The surface this nanobody covers on peptidyl-tRNA hydrolase is mainly one face of a helix and a neighbouring strand. It mixes hydrophobic leucine and phenylalanine side chains with polar and charged ones.

Target sequence: MELKQIMIIRKDLKLSRGKLAVQVAHASVTSADKSKFKSEWLNHIQKKAVLKCEDLNELLSLFEKAKREGLPCALIRDAGRTEIPAGTVTCVGIGPAPEKDIDKITGDLKLL

Starting nanobody: QLQLVESGGGLVQAGGSMRLSCAASGTVEDLEVGWHRQAPGKQRELVAKIMFTVAYYDDSVKGRFTISRDNTKNTVYLQMNSLKVEDTAVYYCAAGDIDETEWKYWGQGTQVTVSS

All structures and binding outcomes here come from computation, not from measurement. Residues are numbered sequentially along each chain, without an antibody numbering scheme.

At the start, the binder's CDR2 loop lies along the target helix from Asn57 to Arg68, while CDR1 and CDR3 both reach the target's Lys67. Each design is made from the best design so far and compared with it.

## Positions 32 and 54

What happens when the binder's glutamate 32 is changed to tryptophan and valine 54 to histidine? Glu32 forms a salt bridge with the target's Lys67, and Val54 rests on the target's Leu60 and Ser61.

The pair is predicted to diminish binding and is dropped. No reliable pose emerges. Losing the charge pair is one plausible cost, but the two effects cannot be separated.

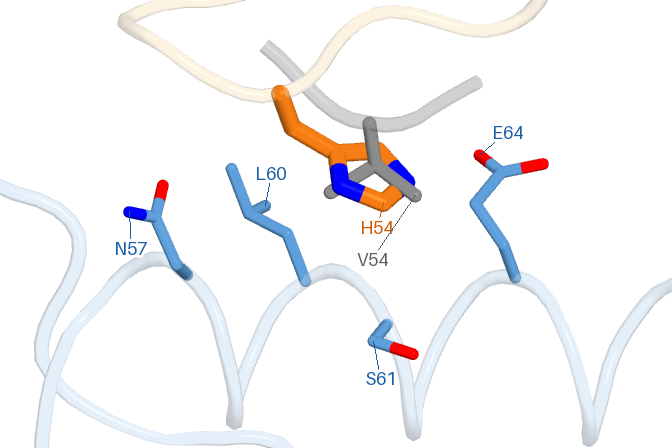
Valine 54 to histidine, with the old side chain gray, the new one orange, and the target's Asn57, Leu60, Ser61 and Glu64 blue. Only one of the repeated predictions is pictured each time, with dashes for its possible hydrogen bonds; only those that persist from model to model count as bonds in the text.

## Position 53

How does the mutation of threonine 53 to histidine fare? In CDR2, Thr53 makes a hydrogen bond to the target's Asn57.

This design ranks lower, and its placement on the target is uncertain. A ring may fit this spot less well than the compact threonine, which stays.

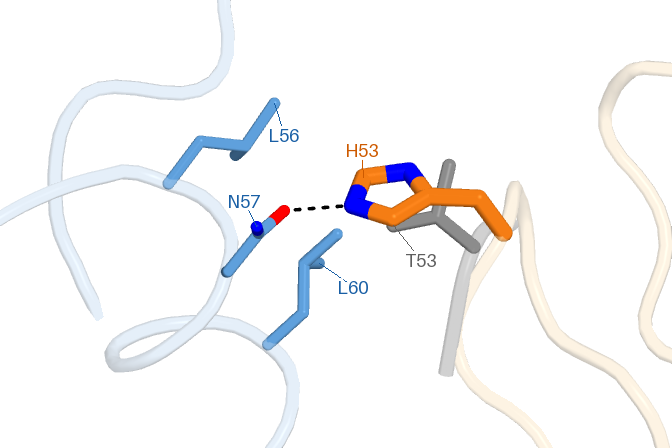
Threonine 53 to histidine, near the target's Leu56, Asn57 and Leu60.

## Positions 56 and 100

What follows from changing tyrosine 56 to arginine and glutamate 100 to arginine? The binder's Tyr56 lies against the target's Arg68, and Glu100 hydrogen-bonds through its backbone to the target's Lys67.

Predicted binding is essentially unchanged, so the start remains the best design so far. Arg56 hydrogen-bonds to the target's Asn57 and Ser61 and pairs with its Glu64, while Arg100 keeps the backbone bond. Among other shifts, the binder's Glu32 loses its salt bridge and sits near the like-charged target Glu64. Gains and losses may cancel.

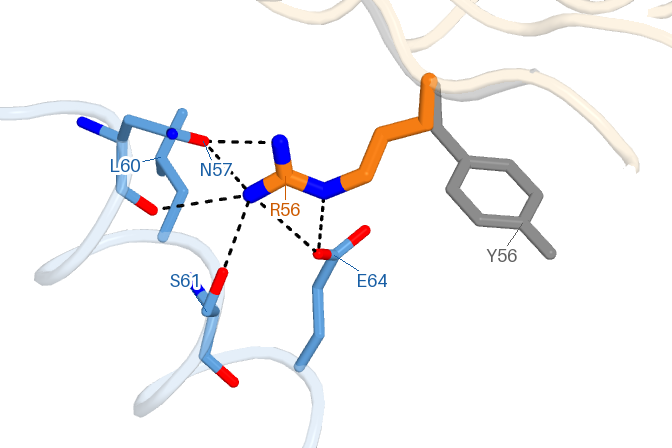
Tyrosine 56 to arginine, with the old binder laid onto the new pose, beside the target's Asn57, Leu60, Ser61 and Glu64.

## Position 52

What does changing phenylalanine 52 to tyrosine do? The binder's Phe52 sits against the target's Leu60.

The mutation is predicted to boost binding and is carried forward. Tyr52 keeps that contact and adds a hydrogen bond to Arg77 on the target strand, and the binder's Val54 now also meets the target's Glu64. The hydroxyl probably adds a polar anchor without sacrificing the ring's hydrophobic fit.

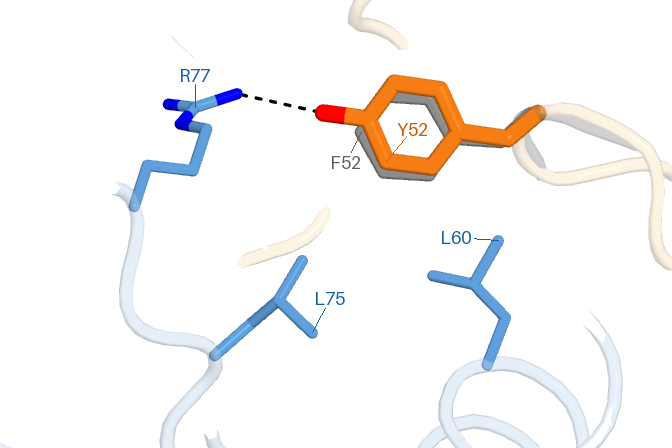
Phenylalanine 52 to tyrosine, with the target's Leu60, Leu75 and Arg77.

## Position 98

How does CDR3 respond to changing isoleucine 98 to tyrosine? The backbone of Ile98 hydrogen-bonds to the target's Lys67.

Predicted binding is sharply reduced, and isoleucine stays. With no dependable pose the cause is unclear, but a long aromatic side chain may crowd the loop away from that lysine.

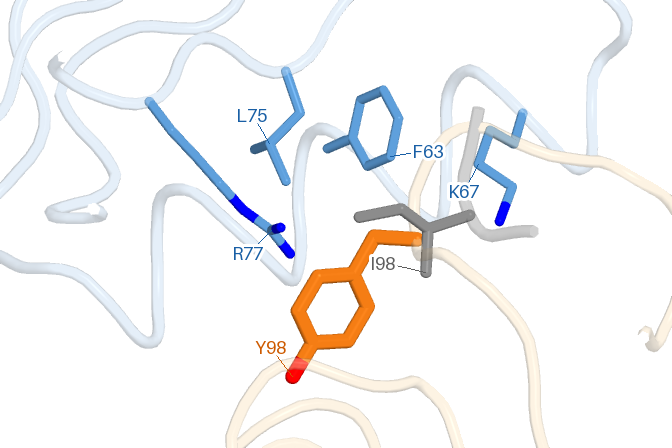
Isoleucine 98 to tyrosine, near the target's Phe63, Lys67, Leu75 and Arg77.

## Position 54

What is the effect of changing valine 54 to tyrosine? The binder's Val54 touches Leu60, Ser61 and Glu64 on the target helix.

This design ranks higher and becomes the best design so far. Tyr54 covers the same residues, perhaps more fully with its broad ring. The binder's Ile98 also gains contact with the target's Phe63, while its Thr53 loses the hydrogen bond to the target's Asn57, so that bond appears dispensable.

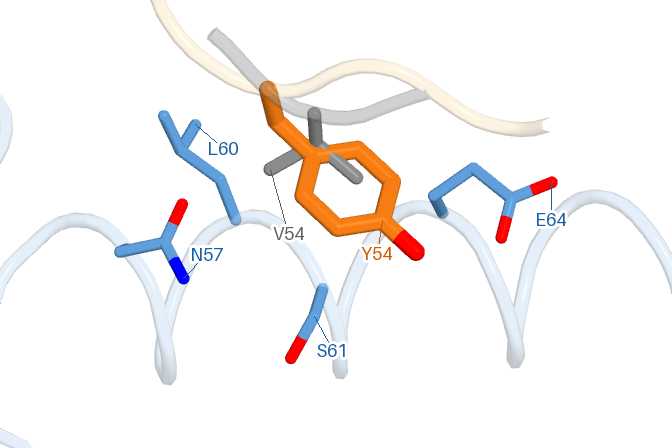
Valine 54 to tyrosine, beside the target's Asn57, Leu60, Ser61 and Glu64.

## Positions 54 and 56

What comes of changing tyrosine 54 to glutamine and tyrosine 56 to alanine? The first ring lies on the target's Leu60, Ser61 and Glu64, the second on its Glu64 and Arg68.

The pair is predicted to be very damaging, and both tyrosines stay. The variant cannot be placed reliably. Removing both rings probably strips away much of the packing along the helix, though each mutation's share is unknown.

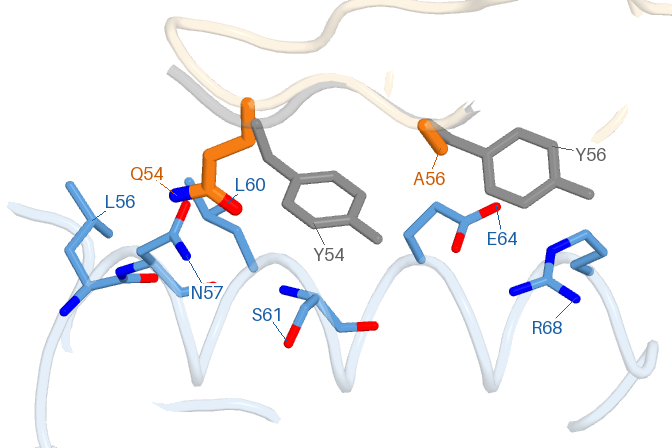
Tyrosine 54 to glutamine and tyrosine 56 to alanine, laid onto the earlier design's pose, near the target's Leu60, Ser61, Glu64 and Arg68.

## Positions 30 and 53

How does a design with aspartate 30 to glutamate and threonine 53 to tyrosine compare? The binder's Asp30 forms a salt bridge with the target's Arg77, and Thr53 now only grazes the target's Leu56, Asn57 and Leu60.

It ranks lower and is set aside. Tyr53 lies against the target's Leu56 and Asn57 and hydrogen-bonds to the latter's backbone, but Glu30 hardly meets the target's Arg77. The new contacts may not repay the lost salt bridge, although either mutation could be responsible.

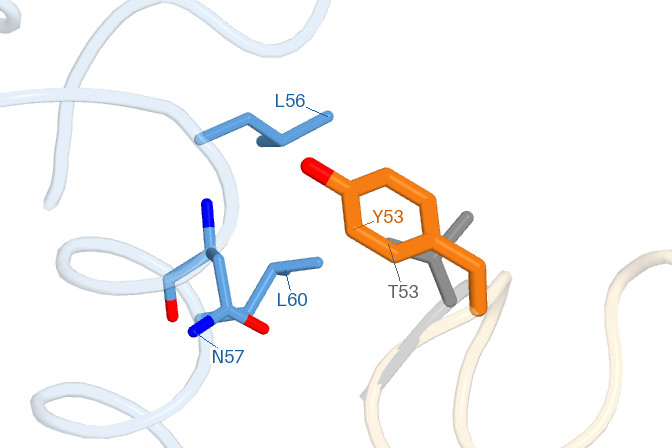
Threonine 53 to tyrosine, with the target's Leu56, Asn57 and Leu60.

## Positions 56 and 98

What results from tyrosine 56 to phenylalanine together with isoleucine 98 to proline? Tyr56 leans on the target's Glu64 and Arg68. Ile98 touches the target's Phe63 and makes a backbone hydrogen bond to its Lys67.

Predicted binding is reduced, and neither mutation is kept. Phe56 retains only the target's Arg68, while Pro98 keeps the backbone bond and trades the target's Phe63 for Leu75. The binder's Asp99 gains a hydrogen bond to that leucine's backbone, but its Glu100 lets go of the target's Lys67 and its Glu32 nears the target's negative Glu64. These shifts may cost more than they return.

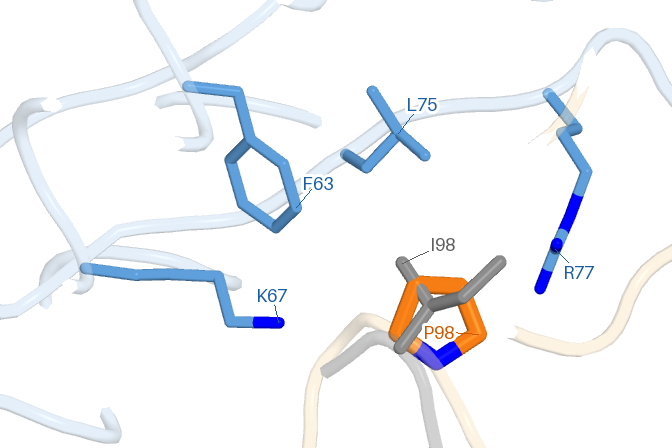
Isoleucine 98 to proline, near the target's Phe63, Lys67, Leu75 and Arg77.

## Position 53 again

What does threonine 53 to tyrosine do alone? The binder's Thr53 has only glancing contact with the target's Leu56, Asn57 and Leu60.

The mutation is predicted to diminish binding, so threonine stays. Here Tyr53 merely brushes the target's Asn57. The contacts explain little, but together with the histidine result this suggests that rings suit the position poorly.

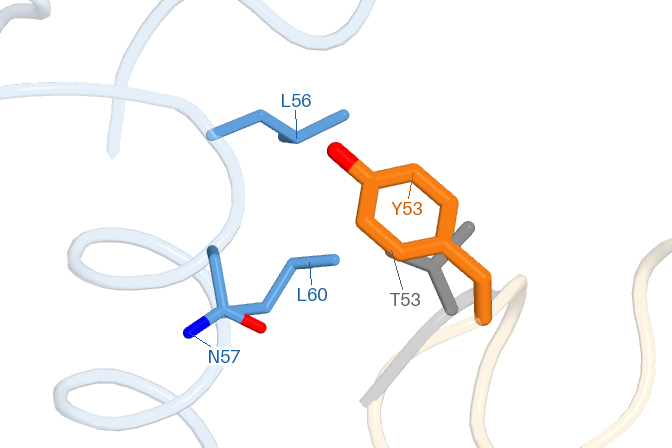
Threonine 53 to tyrosine, beside the target's Leu56, Asn57 and Leu60.

## Position 32

What happens on shortening glutamate 32 to aspartate? In CDR1, Glu32 pairs with the target's Lys67.

The design ranks lower and is not kept. Asp32 still makes the salt bridge, and the binder's Tyr52 gains packing against the target's Arg77, so the contacts do not explain the decline. The shorter side chain might reach its partner with poorer geometry.

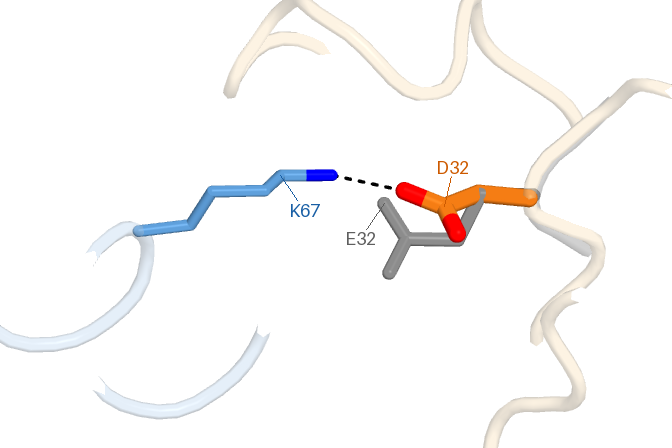
Glutamate 32 to aspartate, with the target's Lys67.

## Position 56

How does tyrosine 56 to phenylalanine fare by itself? The binder's Tyr56 rests against the target's Glu64 and Arg68.

It is predicted to be damaging, and tyrosine is retained. Phe56 touches the same residues, so no lost contact accounts for the result. A polar tip may suit these charged neighbours, which would also fit the earlier tolerance of arginine in a paired design.

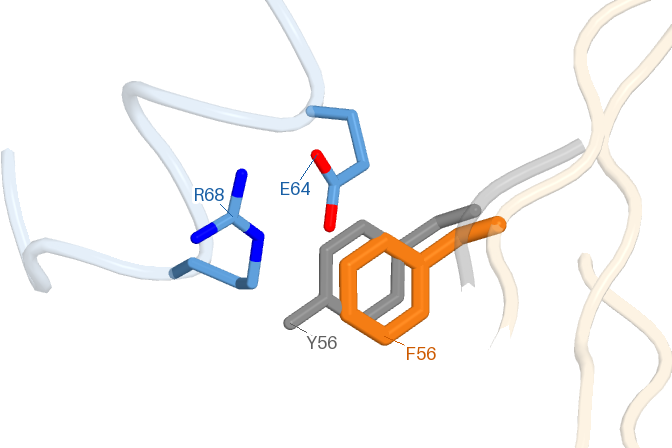
Tyrosine 56 to phenylalanine, beside the target's Glu64 and Arg68.

## Position 54 again

What follows from changing tyrosine 54 to arginine? The binder's Tyr54 spans the target's Leu60, Ser61 and Glu64.

This design ranks far lower, with no trustworthy pose, and tyrosine stays. Although the nearby glutamate offers an opposite charge, this partly hydrophobic patch probably suits a neutral ring better than a flexible, charged chain.

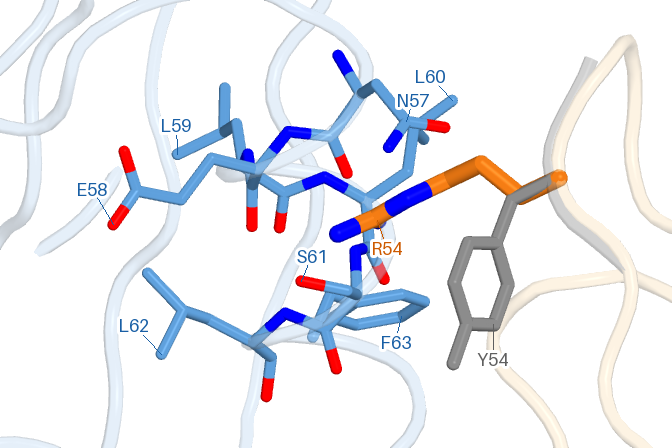
Tyrosine 54 to arginine, laid onto the earlier design's pose, along target residues Asn57 to Phe63.

## Positions 56 and 98 again

What is the effect of tyrosine 56 to glutamine combined with isoleucine 98 to tryptophan? Tyr56 contacts the target's Glu64 and Arg68, while Ile98 meets the target's Phe63 and, through its backbone, Lys67.

Predicted binding is greatly reduced, and both mutations are discarded. The bound arrangement is uncertain. Tryptophan may be too bulky, as tyrosine seems to be at that position, but losing the ring at 56 could also contribute.

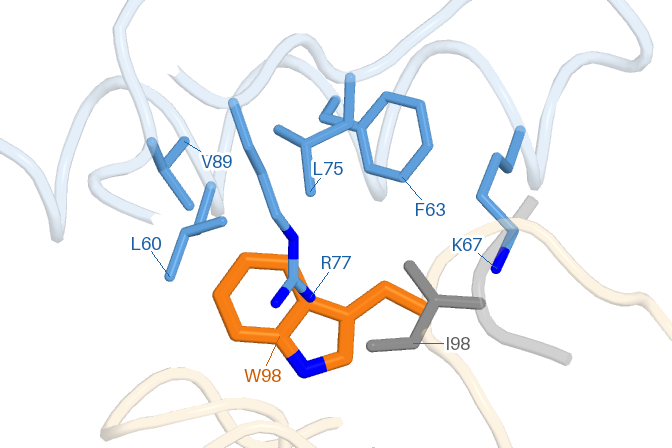
Isoleucine 98 to tryptophan, among the target's Leu60, Phe63, Lys67, Leu75, Arg77 and Val89.

## Position 49

How does lysine 49 to arginine affect the design? The binder's Lys49 lies against the target's Glu64 and forms a salt bridge with it.

The mutation is predicted to diminish binding severely, so lysine stays. No convincing pose is found. Arginine preserves the charge, which suggests that its longer reach or wider tip is the problem.

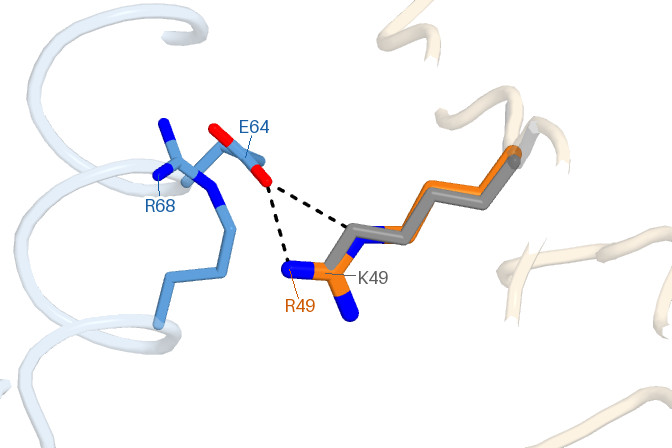
Lysine 49 to arginine, near the target's Glu64 and Arg68.

## Positions 98 and 99

What comes of changing isoleucine 98 to valine and aspartate 99 to asparagine? Ile98 touches the target's Phe63 and bonds through its backbone to the target's Lys67. Asp99 only skims the target's Lys34, Phe63 and Leu75.

Predicted binding is greatly improved, and both mutations are carried forward. Val98 gives up the phenylalanine contact but keeps the backbone bond. Asn99 settles against the target's Leu75, hydrogen-bonds to that residue's backbone, and uses its own backbone to bond to the target's Lys34. An amide can donate hydrogen bonds where a carboxylate cannot, and the smaller valine may help the loop approach, but neither mutation can be credited alone.

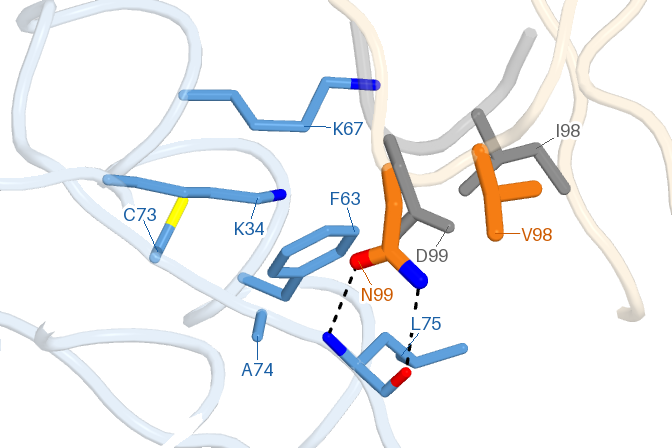
Isoleucine 98 to valine and aspartate 99 to asparagine, with the target's Lys34, Phe63, Lys67, Cys73, Ala74 and Leu75.

## Positions 49 and 52

How does a design with lysine 49 to aspartate and tyrosine 52 to leucine compare? Lys49 pairs with the target's Glu64. Tyr52 now nestles against the target's Leu60, Leu75 and Val89 and hydrogen-bonds to its Arg77.

It ranks lower and is dropped. Asp49 puts a negative charge beside the target's Glu64, and Leu52 touches the target's Leu60 and Arg77 without a hydrogen bond. Repulsion and the loss of the tyrosine's contacts could both matter.

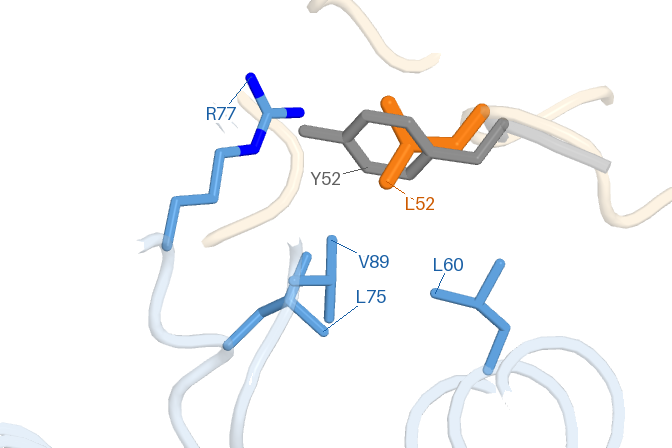
Tyrosine 52 to leucine, among the target's Leu60, Leu75, Arg77 and Val89.

## Positions 51 and 98

What results from methionine 51 to glutamate along with valine 98 to isoleucine? Met51 lies on the target's Phe63 and Glu64, and the Val98 backbone bonds to the target's Lys67.

The pair is predicted to be highly damaging, yields no reliable pose and is not kept. Glutamate would plausibly be unwelcome beside a hydrophobic ring and another acid. Isoleucine fits earlier designs, but its effect next to the binder's Asn99 is not isolated.

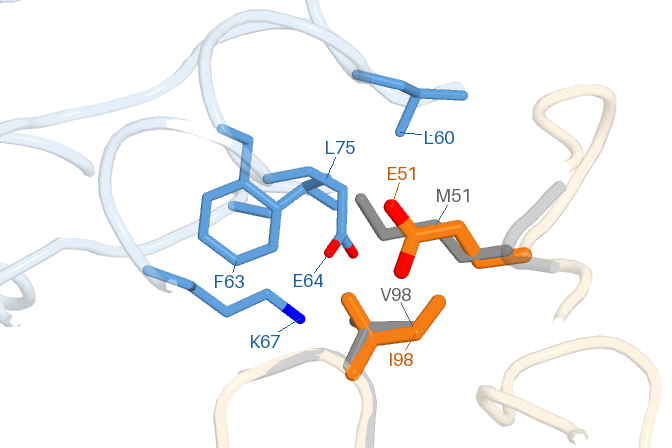
Methionine 51 to glutamate and valine 98 to isoleucine, near the target's Leu60, Phe63, Glu64, Lys67 and Leu75.

## Position 99

What does changing asparagine 99 to methionine do? The binder's Asn99 touches the target's Leu75, hydrogen-bonds to its backbone, and makes a backbone bond to the target's Lys34.

The design ranks far lower, and asparagine stays. Met99 keeps the bond to the lysine and lies against the target's Phe63, Ala74 and Leu75, but loses the hydrogen bond to the strand. Extra hydrophobic contact apparently cannot replace that polar link.

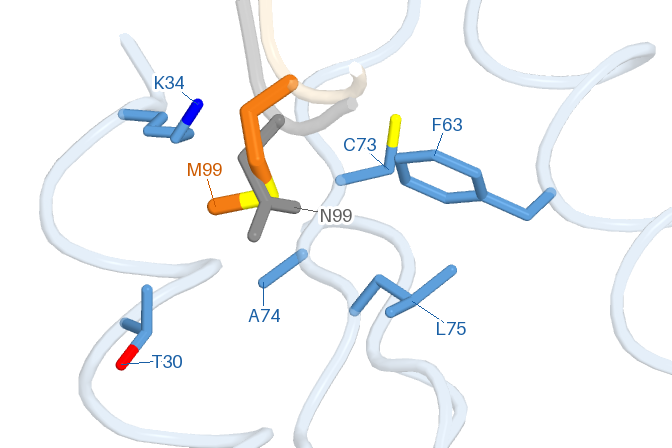
Asparagine 99 to methionine, with the target's Thr30, Lys34, Phe63, Cys73, Ala74 and Leu75.

## What the predictions favor

The best design overall carries phenylalanine 52 to tyrosine, valine 54 to tyrosine, isoleucine 98 to valine and aspartate 99 to asparagine. It ranks far higher than the start, and its interface is modelled with confidence.

Final nanobody: QLQLVESGGGLVQAGGSMRLSCAASGTVEDLEVGWHRQAPGKQRELVAKIMYTYAYYDDSVKGRFTISRDNTKNTVYLQMNSLKVEDTAVYYCAAGDVNETEWKYWGQGTQVTVSS

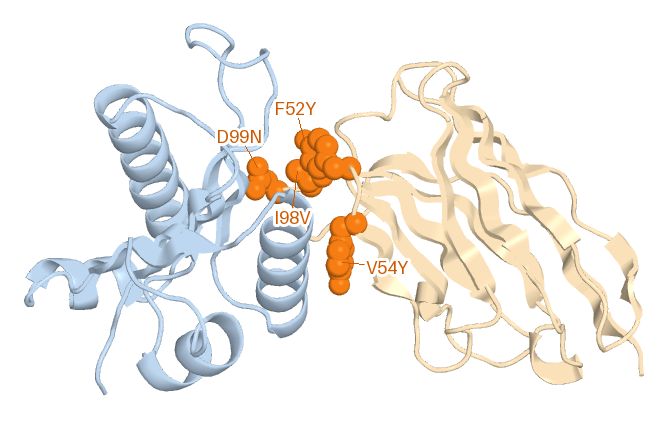
The whole final complex, with the target pale blue, the binder pale orange, and the side chains that differ from the start as orange spheres.

In the binder's CDR2, the predictions favor tyrosines at 52, 54 and 56. These cover the target helix from Leu60 to Arg68, and the first also reaches the target's Leu75, Arg77 and Val89. The binder's Met51 adds hydrophobic contact with the target's Phe63.

Around this core, they favor complementary charges: the binder's Asp30, Glu32 and Lys49 face the target's Arg77, Lys67 and Glu64, respectively. Shape appears to count too, since replacements of the same charge at 32 and 49 rank lower. In CDR3, they favor a small Val98 together with Asn99, whose amide bonds to the target strand, while the loop's backbone holds the target's Lys34 and Lys67.

On the binder, the predictions argue against rings at 53, large aromatics at 98, arginine at 54, removal of the hydroxyl at 56, and trading the hydrogen bond at 99 for hydrophobic bulk. Acids at 49 or 51, near the target's Glu64, also look unfavorable, though that evidence comes only from paired mutations.